The target is a HEAT repeat domain-containing protein from Rothia.

Target sequence: MGEELKRVVAYKLLSADRDTVIDGLMEMVFAVGDVTWVSEQLCEQADSADTGVSSLAITCFGHLAQLHQQVGDTSRIFQLLRDKHRSPVPDIRGAAEDAMEDISVFMGIDLRKK

Starting minibinder sequence: GRVELAESTKETLRRIAIEYFGLPPEAAENVIDALESPNPKKRKRTLKRLVRYVRYSRSLSPEVRERIFEFLASLDEEIQREAARQ

Computed backbone of the complex, before any changes:
């Protein structure tokens, strides 16, 4: 079922402690098999005011590409990654580049080229 | 081509992936397949993301983390050695 794991992760993602949120991100990406659900959580965390959290959430789409050869709703996720790739924040741009690289490698889709 | 990892290496990786990384069995097999891919970028990116998990995970004890890092280093050496035989 996985319902309990999703609830545990959801509690971690609401934590005020950065390290707890980061642990939740890694746990859900690896252990929760519901790619759609995980992708939705990543989208929310990608807008975190904490750049350590948001940059990790953005690069985690690369983990989904590597582990599952999918990232969720491609229309939404690809647009999110393109937007983050134009971010004025270097860490956010780098995280988007990292995710796009793995989407290219594992899914064969090149978001950076026209 | 493909890199052929020893069966003992793959069994150890499968056990680590499921027991310590929590991967569903299908995802564990995808990881193993990607490490044996003829595409060197797939092999390198896969290993890189496994290392990232071990670095950021808080569920691993320090002793387990160290042993997994040692295994991943040995895995990297095996991959490089087998790729060079191509």
């Amino acid at each position: 079922m996985g319902e309990e794991l999703k609830r545990v992760v959801a509690y971690k993602l609401l934590s005020a402690d950065r390290d707890t949120v980061i642990d939740g991100l890694m746990e859900m990406v690896f252990a929760v098999g519901d790619v759609t659900w995980v992708s939705e959580q990543l989208c929310e965390q990608a807008d975190s005011a904490d750049t350590g959290v948001s940059s990790l959430a953005i690069t985690c789409f690369g983990h989904l590409a590597q582990l599952h050869q999918q990232v969720g709703d491609t229309s939404r996720i690809f647009q999110l990654l393109r937007d983050k790739h134009r971010s004025p924040v270097p860490d956010i741009r780098g995280a988007a580049e990292d995710a796009m690289e793995d989407i290219s490698v594992f899914m064969g889709i090149d978001l950076r080229k026209k | 081509g493909r890199v052929e990892l020893a069966e003992s290496t793959k069994e150890t990786l499968r056990r680590i992936a499921i027991e310590y990384f929590g991967l569903p069995p299908e995802a564990a097999e995808n990881v193993i397949d990607a490490l044996e891919s003829p595409n060197p970028k797939k092999r390198k990116r896969t290993l890189k993301r496994l290392v990232r998990y071990v670095r950021y995970s808080r569920s691993l004890s320090p002793e387990v983390r160290e042993r997994i890092f040692e295994f991943l280093a040995s895995l990297d050496e095996e991959i490089q050695r087998e790729a060079a035989r191509q």

All structures and binding outcomes here are computed predictions, and none has been tested in the laboratory.

## Mutant 1: K41N and Y53L

What happens when the binder's third helix takes K41N and Y53L? Predicted affinity falls sharply. Lys41 forms a salt bridge with target Glu101 and rests against target Val105, whereas the shorter, neutral asparagine only grazes Val105. Leu53 keeps the tyrosine's contact with target Phe30 but loses target Met26. Either substitution could be responsible, and the starting design remains the parent.

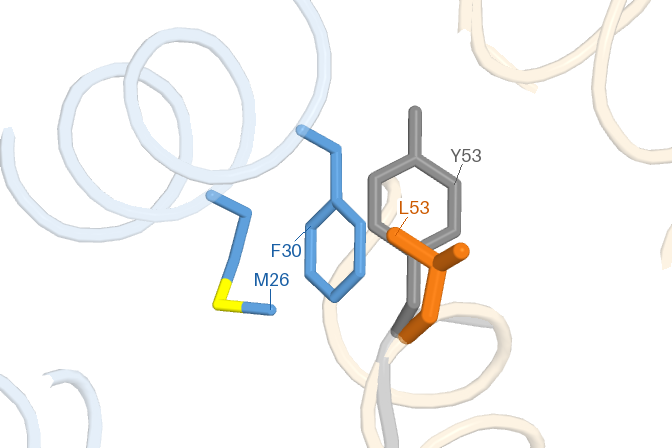
Y53L beside target Met26 and Phe30, with the old side chain in gray, the new one in orange and target residues in blue. The close-ups each come from a single predicted structure, whose polar contacts are dashed; only those that persist from model to model count as bonds in the text.

## Mutant 2: L50V and Y53V

How does the same helix respond to L50V and Y53V? By the model, this mutant is far less likely to bind. In the parent, Leu50 brushes target Phe30, and Tyr53 lies against target Met26 and Phe30. The mutant cannot be placed reliably on the target, so there are no new contacts to compare. Valine's low helix propensity may contribute.

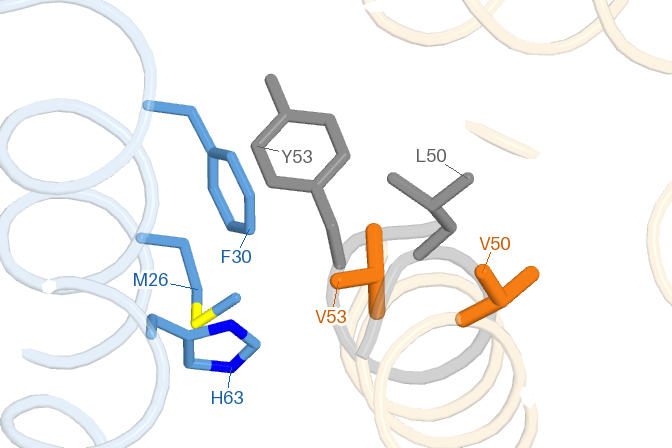
Y53V and L50V with target Met26, Phe30 and His63.

## Mutant 3: S57D and R58F

What do S57D and R58F do in the loop after that helix? The mutant underperforms badly in silico. Arg58 pairs with target Asp17 and Asp19, while phenylalanine lies against target Asp19 and Ile22 with no charge to offer. Asp57 loses the serine's faint contact with target Asp23. Removing a positive charge and adding a negative one probably suits this acidic patch poorly.

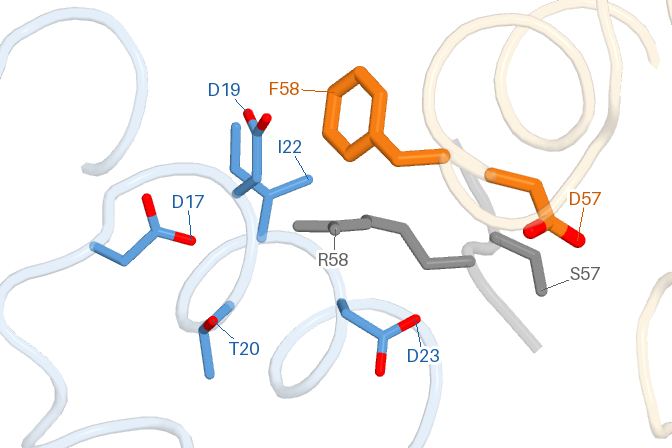
R58F and S57D with target Asp17, Asp19, Thr20, Ile22 and Asp23.

## Mutant 4: A34M and R58V

And if A34M, in the second helix, accompanies R58V? The result is expected to be a weaker binder. Met34 settles against target Phe106, which alanine hardly reaches. Val58 still touches target Asp19 and Asp23 but forms no salt bridges, again suggesting that charge matters there. Elsewhere, binder Asn30 loses its hydrogen bonds to the target, and binder Lys41 its salt bridge.

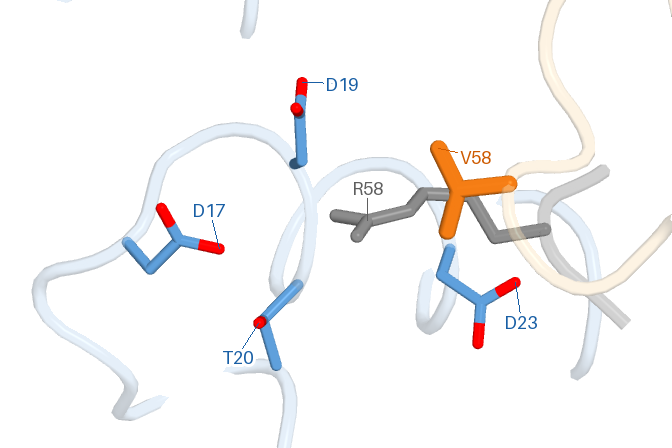
R58V with target Asp17, Asp19, Thr20 and Asp23.

## Mutant 5: T46S and R49K

What comes of T46S and R49K, both in the third helix? Predicted affinity rises sharply, and this mutant becomes the parent. Thr46 only skims target Gln66 and Phe106, whereas serine hydrogen-bonds to the first and nestles against the second. Lys49 gives up the arginine's bonds to target Thr59 and Asp98, keeps those to His63 and Asp102, and adds contact with Phe106. Slimmer side chains may let the helix seat better, though neither substitution can be credited alone.

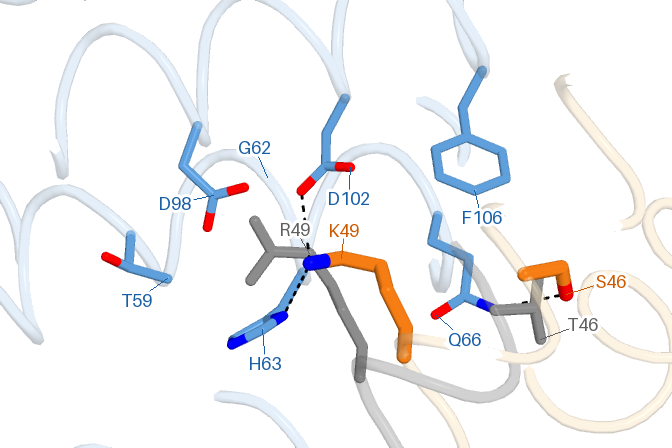
R49K and T46S with target Thr59, His63, Gln66, Asp98, Asp102 and Phe106.

## Mutant 6: K42L and Y56K

How do K42L and Y56K, near opposite ends of that helix, affect the new parent? They make it much less likely to bind, by the model. Leu42 preserves the lysine's contacts with target Val105 and Phe106. Tyr56, however, spans target Met26, Phe30, Leu56 and His63, and Lys56 retains only Met26. A charged tip may be unwelcome on this largely nonpolar surface.

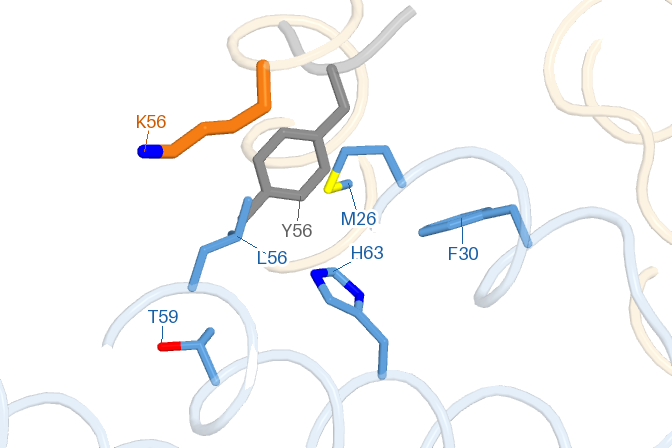
Y56K with target Met26, Phe30, Leu56, Thr59 and His63.

## Mutant 7: L23E and S57Q

Where do the loop substitutions L23E and S57Q lead? To a steep fall in predicted affinity. Glu23 touches target Phe30 and Leu67 just as leucine does, but holding a carboxylate against these oily residues probably carries a desolvation cost. Gln57 finds no lasting partner, where serine lightly touches target Phe30. Binder Arg52 also loses its salt bridge to target Asp98.

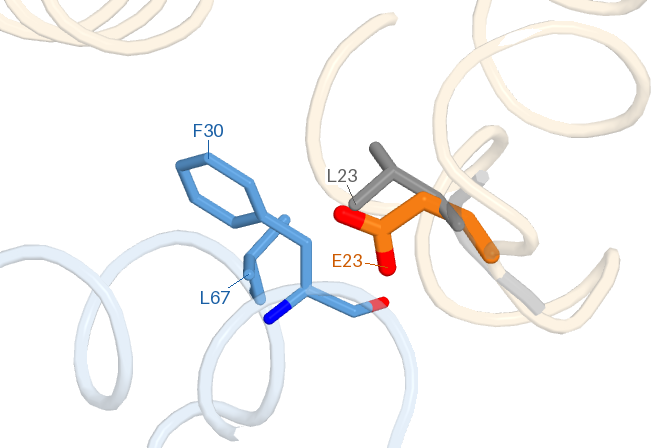
L23E with target Phe30 and Leu67.

## Mutant 8: A27Q and K41L

What if A27Q in the second helix is paired with K41L in the third? A much weaker binder is expected. Ala27 sits against target Leu67, but Gln27 meets target Val105 instead. Leu41 loses the lysine's hold on target Glu101 and Val105 and merely grazes Pro90. Binder Leu23 and Asn30 also part from target Leu67, suggesting that the binder sits differently.

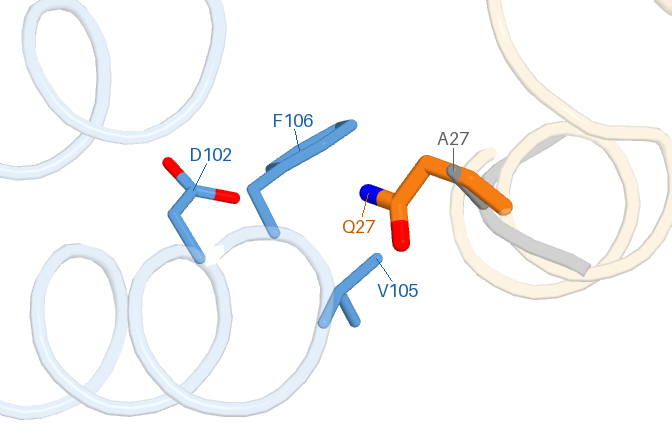
A27Q with target Asp102, Val105 and Phe106, the old binder superimposed on the new pose.

## Mutant 9: K41Y and Y53F

How do the aromatic substitutions K41Y and Y53F fare? They underperform the parent by a wide margin in silico. Tyr41 still reaches target Glu101 and Val105, but a hydrogen bond replaces the salt bridge. In this parent, Tyr53 hydrogen-bonds to target Gln66 and touches Phe30, His63 and Leu67. Lacking the hydroxyl, Phe53 meets only target Met26 and Phe30. Either polar loss might matter.

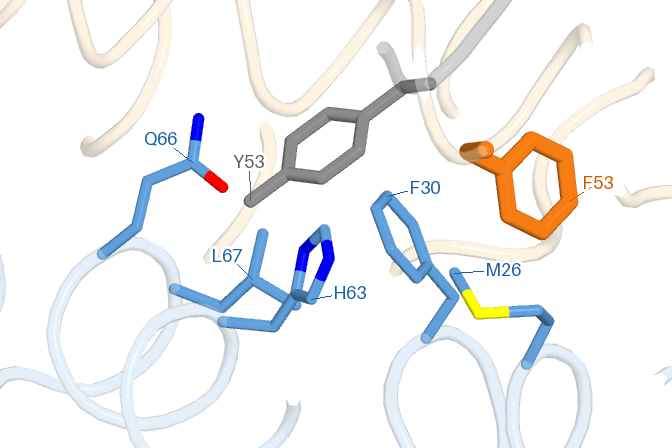
Y53F with target Met26, Phe30, His63, Gln66 and Leu67.

## Mutant 10: L23I and K42I

What is the effect of two isoleucines, L23I and K42I? Predicted affinity drops a long way. Ile23 keeps the loop's contacts with target Phe30 and Leu67, while Ile42 holds target Val105 but loses Phe106. So small a change in contacts does not explain so large a fall.

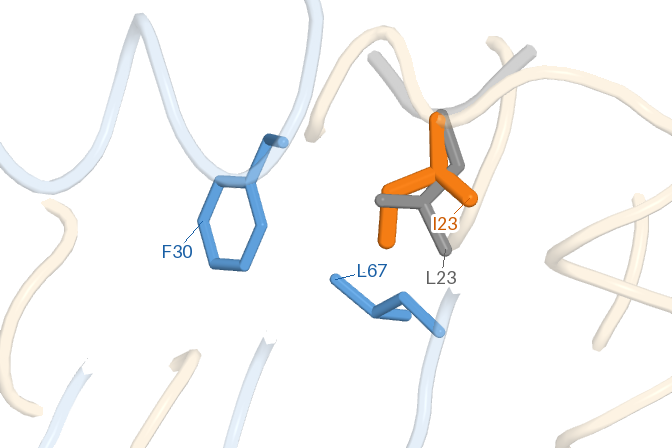
L23I with target Phe30 and Leu67.

## Mutant 11: L23R and R45K

Which way do L23R in the loop and R45K in the third helix move the prediction? The model finds binding far less likely. Arg23 hydrogen-bonds to target His68 and the Phe30 backbone, but abandons Leu67. Lys45 loses the arginine's hydrogen bond to the backbone of target Asp98, keeps the salt bridges to Asp98 and Asp102, and adds one to Glu101. Lost nonpolar contact, including that of binder Ala27 with target Leu67, may outweigh the new bonds.

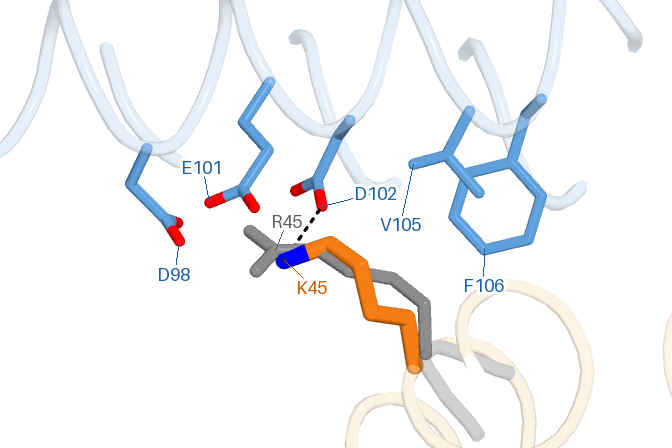
R45K with target Asp98, Glu101, Asp102, Val105 and Phe106.

## Mutant 12: Y53A and Y56V

What follows when Y53A and Y56V replace two tyrosines of the third helix? The mutant outperforms the parent in silico and takes its place. Ala53 touches only target Phe30, and Val56 keeps target Met26 and Leu56. The tyrosines' hydrogen bonds disappear, while binder Val31 gains contact with target Gln66. Shrinking both side chains together may allow a better fit, although the contacts alone do not show why this pair succeeds where earlier mutants at position 53 do not.

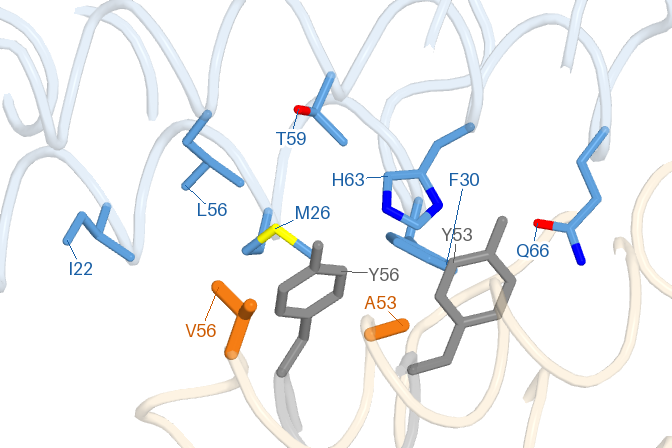
Y56V and Y53A with target Met26, Phe30, Leu56, His63 and Gln66.

## Mutant 13: A27P and R52F

How does this parent take A27P in the second helix and R52F in the third? Predicted affinity is about unchanged, and the parent stays. Pro27 keeps the alanine's contact with target Leu67 and adds His68. Phe52 exchanges a salt bridge with target Asp98 for packing against target Leu56 and Thr59. The gains and losses may roughly cancel.

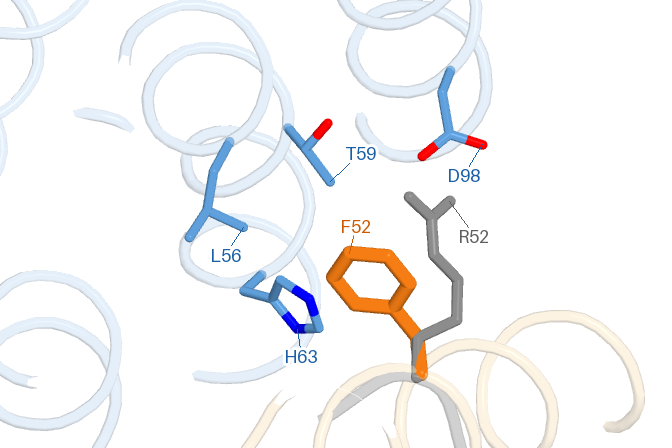
R52F with target Leu56, Thr59, His63 and Asp98.

## Mutant 14: L23A and R45K

What if R45K returns, this time with L23A? The mutant is about as likely to bind as the parent, by the model, and is not carried forward. Ala23 loses target Leu67 and scarcely reaches Phe30, while Lys45 again pairs with target Asp98, Glu101 and Asp102. This casts suspicion on L23R in mutant 11, though the parents differ.

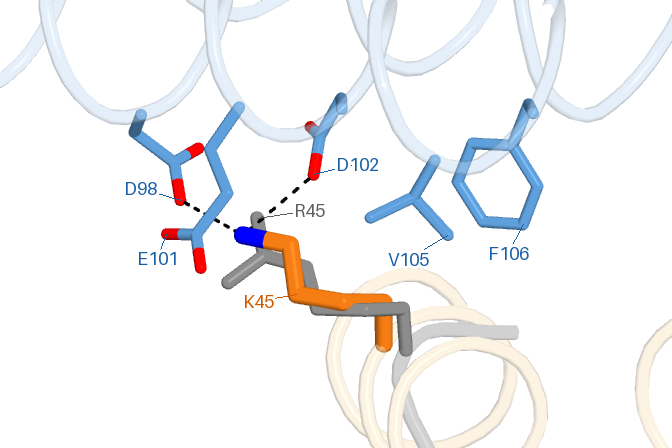
R45K with target Asp98, Glu101, Asp102, Val105 and Phe106.

## Mutant 15: K42F and K48N

What happens when K42F and K48N replace two lysines of the third helix? The mutant is expected to be a far weaker binder. Phe42 keeps target Phe106 but loses Val105, and Asn48 gives up a glancing contact with target Asp98. The binder shifts, and its Lys41 also leaves target Val105. Reduced positive charge near an acidic stretch of the target may be part of the cause.

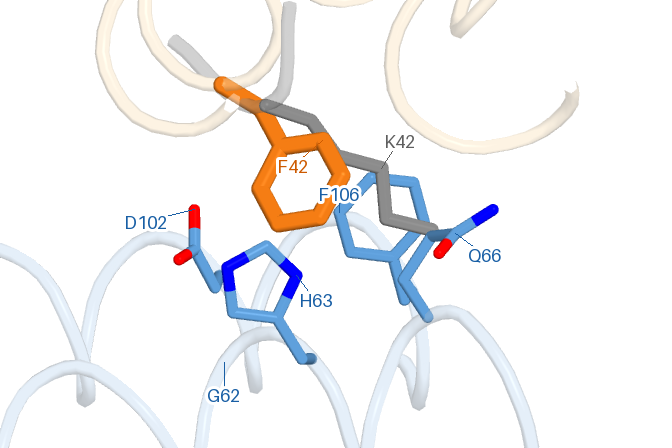
K42F with target Gly62, His63, Gln66, Asp102 and Phe106, the old binder superimposed on the new pose.

## Mutant 16: G22R and R45A

How does moving an arginine from helix to loop, through G22R and R45A, play out? Predicted affinity falls. Where glycine hardly meets the target, Arg22 forms a salt bridge with target Glu27 and touches Ala31. Ala45, however, loses the salt bridges to target Asp98 and Asp102 and retains only Phe106. Binder Lys41 and Lys49 lose salt bridges too, so Arg45 may help organize its neighbors.

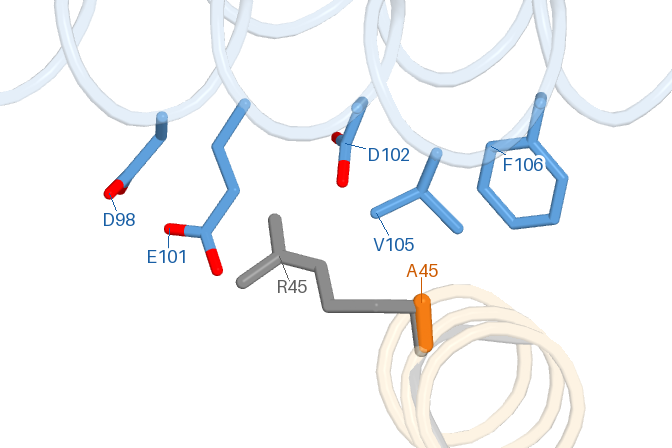
R45A with target Asp98, Glu101, Asp102, Val105 and Phe106.

## What the predictions favor

The best design is mutant 12, which carries T46S, R49K, Y53A and Y56V. Its modeled interface is confident, and it is expected to be a far stronger binder than the starting design.

Final sequence: GRVELAESTKETLRRIAIEYFGLPPEAAENVIDALESPNPKKRKRSLKKLVRAVRVSRSLSPEVRERIFEFLASLDEEIQREAARQ

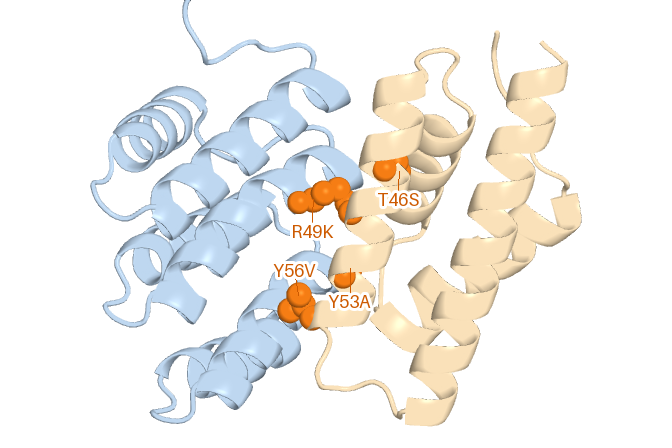
The final complex, with the target in pale blue, the binder in pale orange and side chains that differ from the start as orange spheres.

The predictions favor a positively charged third helix, with binder Lys41, Arg45 and Lys49 facing target Asp98, Glu101 and Asp102. Lysine also appears acceptable at position 45. Binder Lys42 lies along target Val105 and Phe106, and every mutant with a hydrophobic replacement there underperforms in silico. At the other end, binder Arg58 supplies a positive charge for target Asp19.

Between these ends, the model prefers compact side chains: binder Ser46 by target Gln66 and Phe106, and the binder pair Ala53 and Val56 over target Met26, Phe30 and Leu56. Nonpolar binder residues Phe21, Leu23 and Ala27 cover target Phe30 and Leu67, while binder positions 27 and 52 seem open to variation.

Because the substitutions come in pairs, each single-position preference is an inference. On that basis, the predictions argue against removing the binder's positive charge at 41, 42, 45 or 58, introducing charge at 23 or 56, or placing valines at both 50 and 53.